Scientist: A threonine sits on a loop of our target, a DUF6998 domain-containing protein from Enterobacteriaceae, where the first helix of an 85-residue minibinder ends.

The target sequence is: MSAREAYRQYREAVTACKGIFARGGNVTGDYGEHLVKQLYGGELLPNSHKSADVRLGDGTLLQVKTRVNKTQLGGIRSWDFDYLIGIQLNDDAEVMLAVRVPGDDANLLI

The starting binder is: NNMSREEQLLMFVVWQMLGALDGEDDDMDEDKKKKIKKKINKKYGSRAKRYLRLAIKLMKRLKDEMPEDAKKFIKKIKKMLKILD

The predicted pose of the binder on its target:
């Protein structure tokens, strides 16, 4: 398969995801936020929101970090959220590990 | 599937620690291993090994839900432990 054909197939998959859960940014991140909404409820916040990804019905703010077979998390500059949700997926998009960490505790431990 | 708050914090810390292995394959040379060891020891000190060993015990308890994925995670933790030796 050529590089052009591989890239074209990637673009088709991205478009399909946008019809279901993706919102125009990092597809893996958008999928993790979708999973968090399915598990905890609440509303997805706009991608322009600088500190939180999900707001629950009681006003609780969640930041969601999602990785596939990797464990890198970037630095967190804004701690204006109540919990960090960390999700590690495998190659089949199954959740291998999910942790919910209060923002204050995560800040102290990083 | 039930982790206490403390266990979730432990796994979060270990998850961050294992991030140093991201992008590295099984053929990591000794210079890269030394750099990773220095980075981890600088940030976590002697507690790094203790956290990694506790995470193995936790993953063994949880493996009934996803035994293949738990094995992969434990293998990565053991790789980090060897680097810290």
């Amino acid at each position: 398969m050529s590089a052009r054909e591989a890239y074209r197939q990637y673009r088709e998959a991205v478009t399909a995801c946008k019809g279901i859960f993706a919102r125009g940014g990092n597809v893996t991140g958008d999928y993790g936020e979708h999973l968090v909404k399915q598990l905890y409820g609440g509303e997805l916040l706009p991608n322009s929101h600088k500190s939180a990804d999900v707001r629950l019905g009681d006003g609780t703010l969640l930041q969601v970090k999602t990785r596939v077979n990797k464990t890198q998390l970037g630095g967190i500059r804004s701690w204006d959220f109540d919990y960090l949700i960390g999700i590690q997926l495998n190659d089949d998009a199954e959740v291998m590990l999910a942790v919910r960490v209060p923002g204050d505790d995560a800040n102290l431990l990083i | 599937n039930n982790m206490s708050r403390e266990e979730q914090l432990l796994m979060f810390v270990v998850w961050q620690m294992l991030g140093a292995l991201d992008g590295e394959d099984d053929d990591m040379d000794e210079d890269k291993k030394k750099k990773i060891k220095k980075k981890i020891n600088k940030k976590y000190g002697s507690r790094a090994k203790r956290y990694l060993r506790l995470a193995i015990k936790l993953m063994k308890r949880l493996k009934d839900e996803m035994p293949e994925d738990a094995k992969k995670f434990i293998k990565k933790i053991k790789k980090m432990l060897k680097i810290l030796d």

Colleague: That is target T71, which lies beside a largely hydrophobic surface of strands and a helix. Every structure and binding effect we discuss is a computational prediction rather than a measurement.

Scientist: Binder L9, in helix 1, rests against target V101 and D105. Does L9D improve complementarity at the interface?

Colleague: No, predicted binding worsens, and no reliable bound arrangement emerges. Aspartate probably gives up hydrophobic contact with V101 while bringing a negative charge near D105.

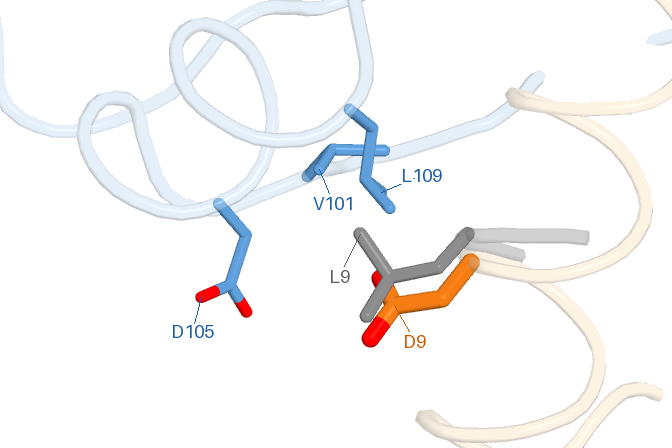
L9D is shown with target V101, D105 and L109, the old side chain in gray, the new in orange and target residues in blue. Each close-up shows one of several predicted models, with close polar atoms joined by dashes; the text follows the consensus of the predictions, so the two can differ.

Scientist: Binder F12 nestles among target L73, L84, V101, A106 and I110. Changing it along with L9, is L9R+F12Q predicted to be the better binder?

Colleague: No, it is predicted worse, and its placement is uncertain. Polar side chains likely suit this greasy patch poorly, though the two effects can't be separated.

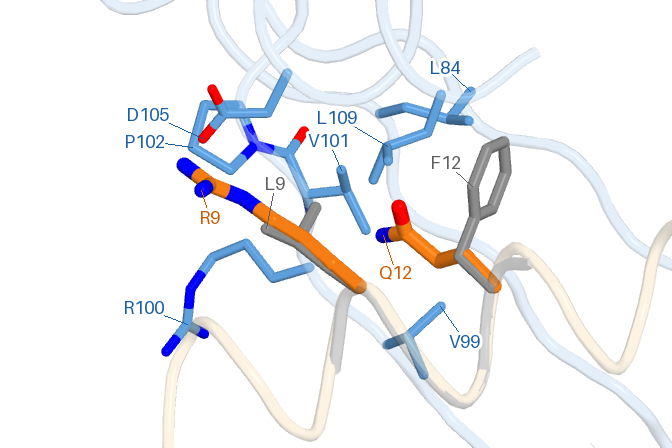
L9R+F12Q is overlaid on the earlier design's pose, with target L84, V99, R100, V101, P102, D105 and L109.

Scientist: Binder M3, on a loop, grazes target L97, A98 and V99. L18, in helix 1, touches target T71 and makes a backbone hydrogen bond to it. True or false: M3V+L18Y would boost affinity.

Colleague: False; predicted affinity goes down, with no dependable docking. Tyrosine may crowd the T71 loop, but the valine could also contribute.

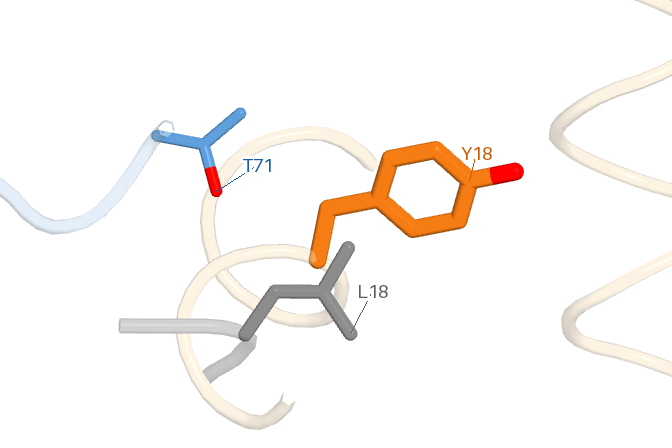
L18Y is shown beside target T71.

Scientist: Binder W15, in helix 1, lies against target R67, T71, L73, G86, I87, Q88 and V99, while K72, in helix 4, has no lasting contact. Would binding be better or worse after W15M+K72W?

Colleague: Far better, by prediction, so this becomes the current lead. M15 touches target T71, L73 and L97, with a backbone hydrogen bond to T71, and W72 reaches target N69, T71, Q88 and M96. Binder Q16 gains a hydrogen bond to the backbone of target L73, though L18 loses its bond. Flexible methionine may let helix 1 settle while tryptophan widens the interface, but neither earns the credit alone.

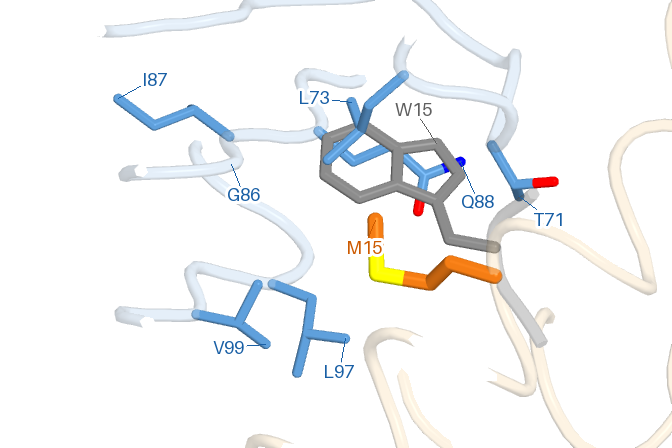
W15M is shown with target T71, L73, G86, I87, Q88, L97 and V99.

Scientist: Binder K76, in helix 4, has no consistent partner on the target. Is K76R an upgrade over the current lead?

Colleague: No, it's predicted to be a sideways move, and lysine stays. Arginine keeps the charge and finds no partner either, which probably explains the tie.

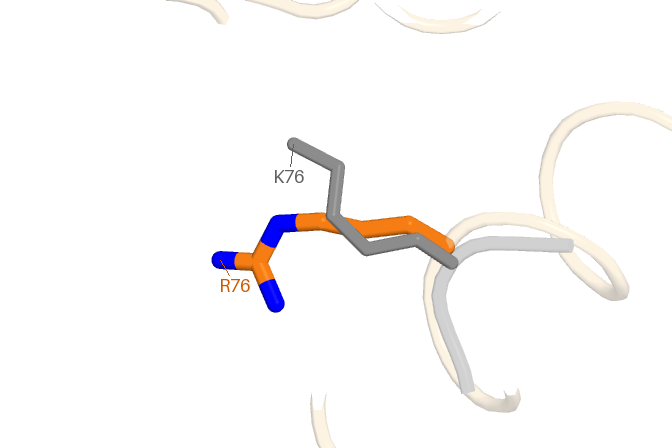
K76R is shown with no target residue near enough to draw.

Scientist: Binder L18 still leans on target T71. Does L18F improve the fit?

Colleague: No, modelled binding worsens sharply. F18 only brushes target K70, and binder M15 and G19 lose their backbone hydrogen bonds to T71. The rigid ring seems to disturb how the helix meets that loop.

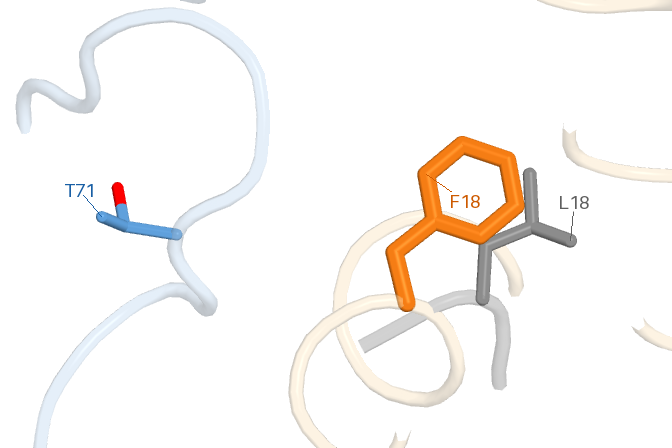
L18F is shown next to target T71.

Scientist: Binder M15 contacts target T71, L73 and L97, and K43, in helix 2, hydrogen-bonds to the backbone of target I110. Is M15W+K43M expected to be the better binder?

Colleague: No, it's predicted worse. W15 reaches target K65, R67, G86 and Q88 but leaves T71, and M43 loses hold of I110. Binder Q16 also loses its bond to L73. Tryptophan's bulk may shift the helix, although the missing lysine bond could matter too.

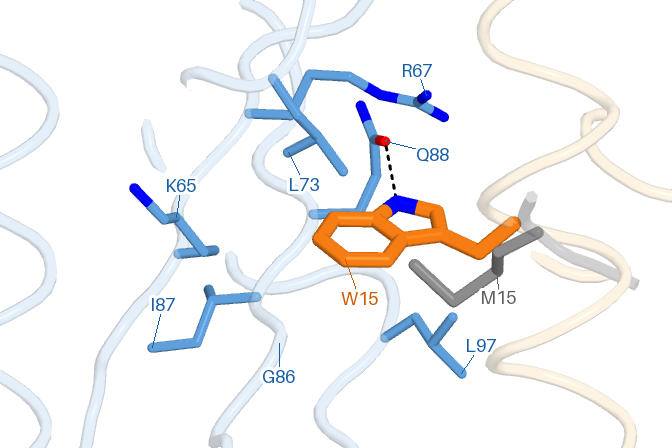
M15W is shown with target K65, R67, L73, G86, I87, Q88 and L97.

Scientist: Binder Q16, in helix 1, both touches target L73 and bonds to its backbone. True or false: Q16Y would raise affinity.

Colleague: False; computed affinity falls steeply, and the binder has no convincing placement. Tyrosine is probably too large and stiff to reproduce the hydrogen bond from glutamine's amide.

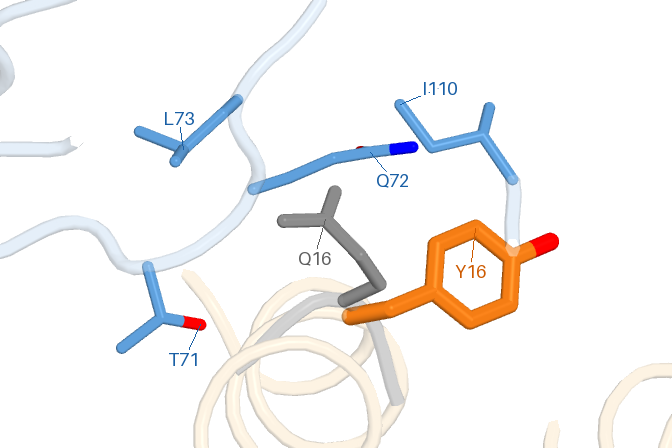
Q16Y is overlaid on the earlier design's pose, with target T71, Q72, L73 and I110.

Scientist: Binder D69, in helix 4, touches target M96, and M15 sits between the T71 loop and target L97. Would M15G+D69I bind better or worse?

Colleague: Far worse, the prediction says, with no trustworthy complex to inspect. Glycine removes the packing side chain and tends to loosen helices, a plausible cause, but this trial doesn't isolate it.

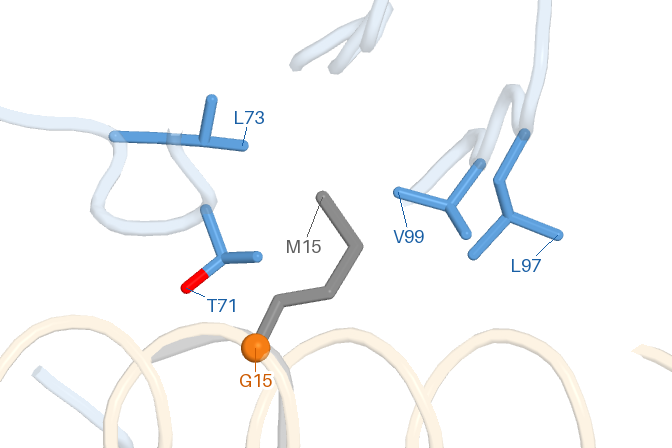
M15G is overlaid on the earlier design's pose, with target T71, L73, L97 and V99.

Scientist: In the current lead, binder F12 keeps its hydrophobic neighbours and also meets target L109. Is F12N an upgrade?

Colleague: No, it's a large predicted downgrade, and the binding geometry becomes uncertain. Small, polar asparagine presumably cannot fill the nonpolar space the ring occupies.

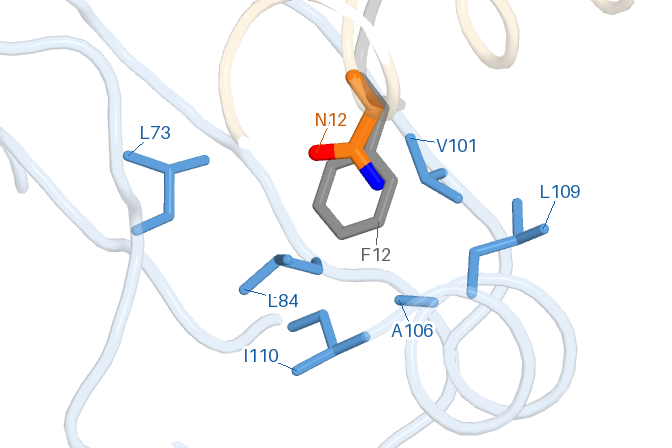
F12N is overlaid on the earlier design's pose, with target L73, L84, V101, A106, L109 and I110.

Scientist: Binder M3 now rests on target L97. Does M3Y make the surfaces more complementary?

Colleague: No, predicted binding is much weaker. Y3 keeps no stable contact, perhaps because a ring cannot bend into place as methionine does. That small loss doesn't fully explain so large a drop.

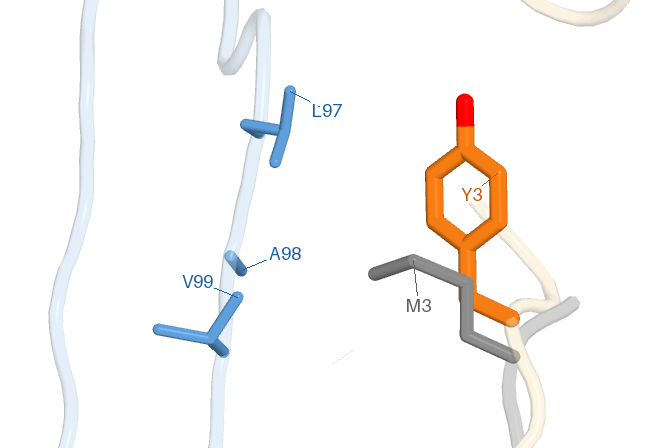
M3Y is shown with target L97, A98 and V99.

Scientist: Take binder D69, against target M96, by itself. Is the D69I variant predicted to bind better?

Colleague: No, predicted worse. I69 still touches M96, but binder W72 parts from target N69, F73 from target Q88, and Q8 from target V99. The branched side chain may nudge the binder out of alignment.

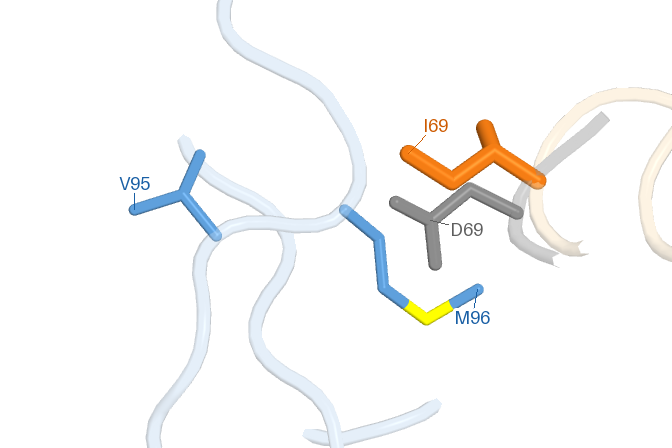
D69I is shown with target V95 and M96.

Scientist: Binder L9 meets target V101 and D105, and L18 meets target T71. True or false: L9F+L18F would strengthen binding.

Colleague: False; expected affinity goes far down, with no well-defined bound position. L18F is already very damaging alone, so this says little about phenylalanine at position 9.

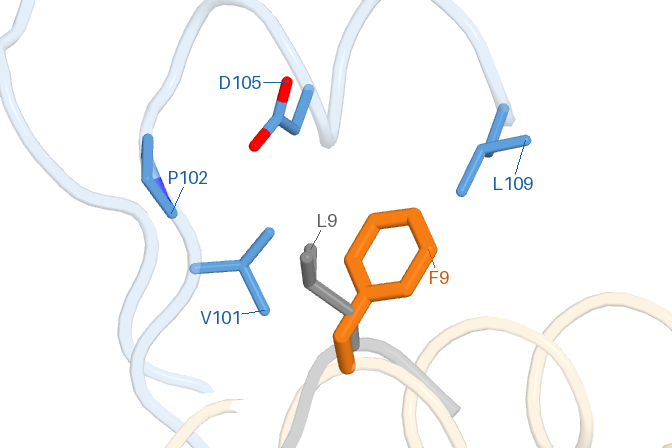
L9F is shown with target V101, P102, D105 and L109.

Scientist: Binder F73, in helix 4, lies on target Q88, M96 and L97. Would binding be better or worse after F73W?

Colleague: Better, as modelled, and the substitution joins the current lead. W73 keeps Q88 and L97 and trades M96 for target T71, which binder K76 now touches too. The larger ring appears to bridge the strands and the loop.

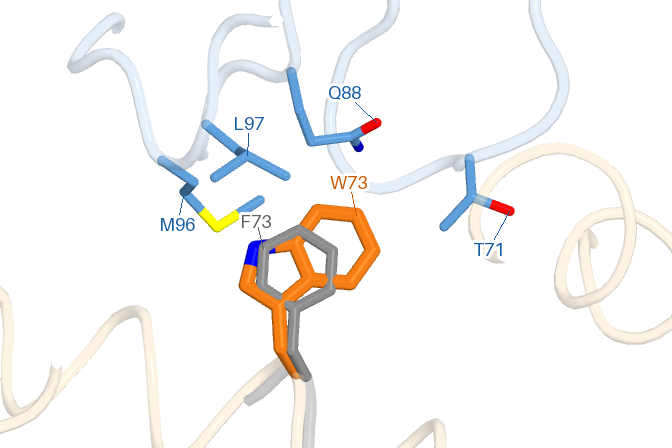
F73W is shown with target T71, Q88, M96 and L97.

Scientist: With binder W73 spanning target T71, Q88 and L97, is W73Q an upgrade over the current lead?

Colleague: No, it's a steep predicted downgrade. Q73 hydrogen-bonds to Q88 but loses the ring's packing, and binder M15, W72 and K76 stop nestling against T71. A hydrogen bond apparently cannot replace the aromatic surface.

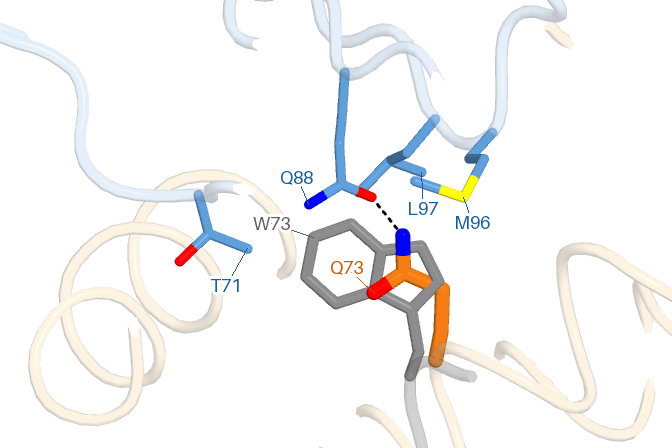
W73Q is shown with target T71, Q88, M96 and L97.

Scientist: From that same W73, with binder D69 still against target M96, does D69A+W73Y improve complementarity?

Colleague: Yes, predicted binding improves greatly, and both substitutions are kept. Y73 retains T71, Q88 and L97 and adds a hydrogen bond to Q88, while A69 still touches M96. Binder F12 gains target V99, and E68 bonds to target N90, albeit near the like-charged target E94. Binder L18 and K76 leave T71. Tyrosine may combine ring packing with polar bonding while small, helix-friendly alanine eases the fit, but their shares are unknown.

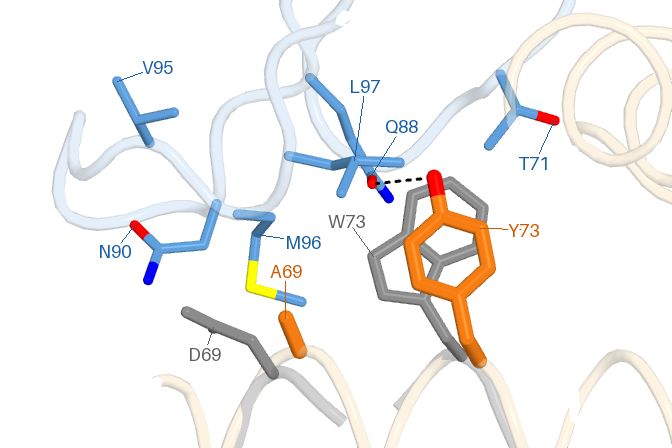
D69A+W73Y is shown with target T71, Q88, N90, V95, M96 and L97.

Scientist: Which design ranks highest overall?

Colleague: The one carrying W15M+D69A+K72W+F73Y, which is predicted to bind far better than the start and has a confidently modelled interface.

Its sequence is: NNMSREEQLLMFVVMQMLGALDGEDDDMDEDKKKKIKKKINKKYGSRAKRYLRLAIKLMKRLKDEMPEAAKWYIKKIKKMLKILD

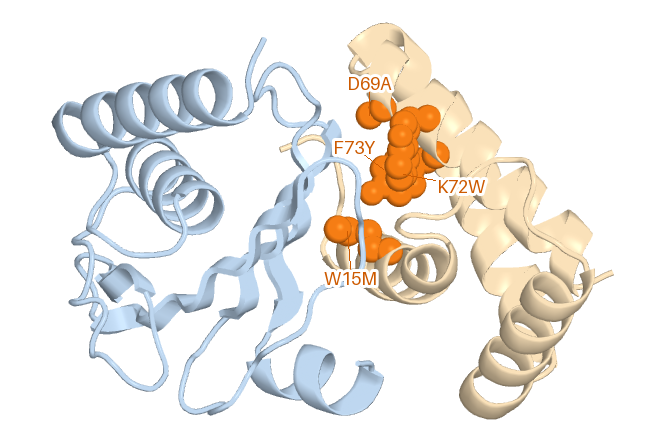
The whole final complex is shown with the target pale blue, the binder pale orange and side chains that differ from the start as orange spheres.

Scientist: So what does this target want from a binder?

Colleague: Along binder helix 1, the predictions favor leucine at 9 and phenylalanine at 12 against the hydrophobic patch around target V101, with flexible M3 nearby on target L97. They favor hydrogen bonds to the target's T71–L73 loop, supplied by binder M15, Q16, G19 and D22. On helix 4, they favor aromatic W72 and Y73 over target T71 and Q88, with small A69 against target M96, although the support for M15, A69, W72 and Y73 comes from paired substitutions.

They disfavor aspartate at 9, polar replacements for the ring at 12, glutamine at 73, isoleucine at 69, and the aromatic residues tried at 3, 16 and 18. Added bulk seems useful only where it extends the packing and leaves the binder seated on the T71 loop.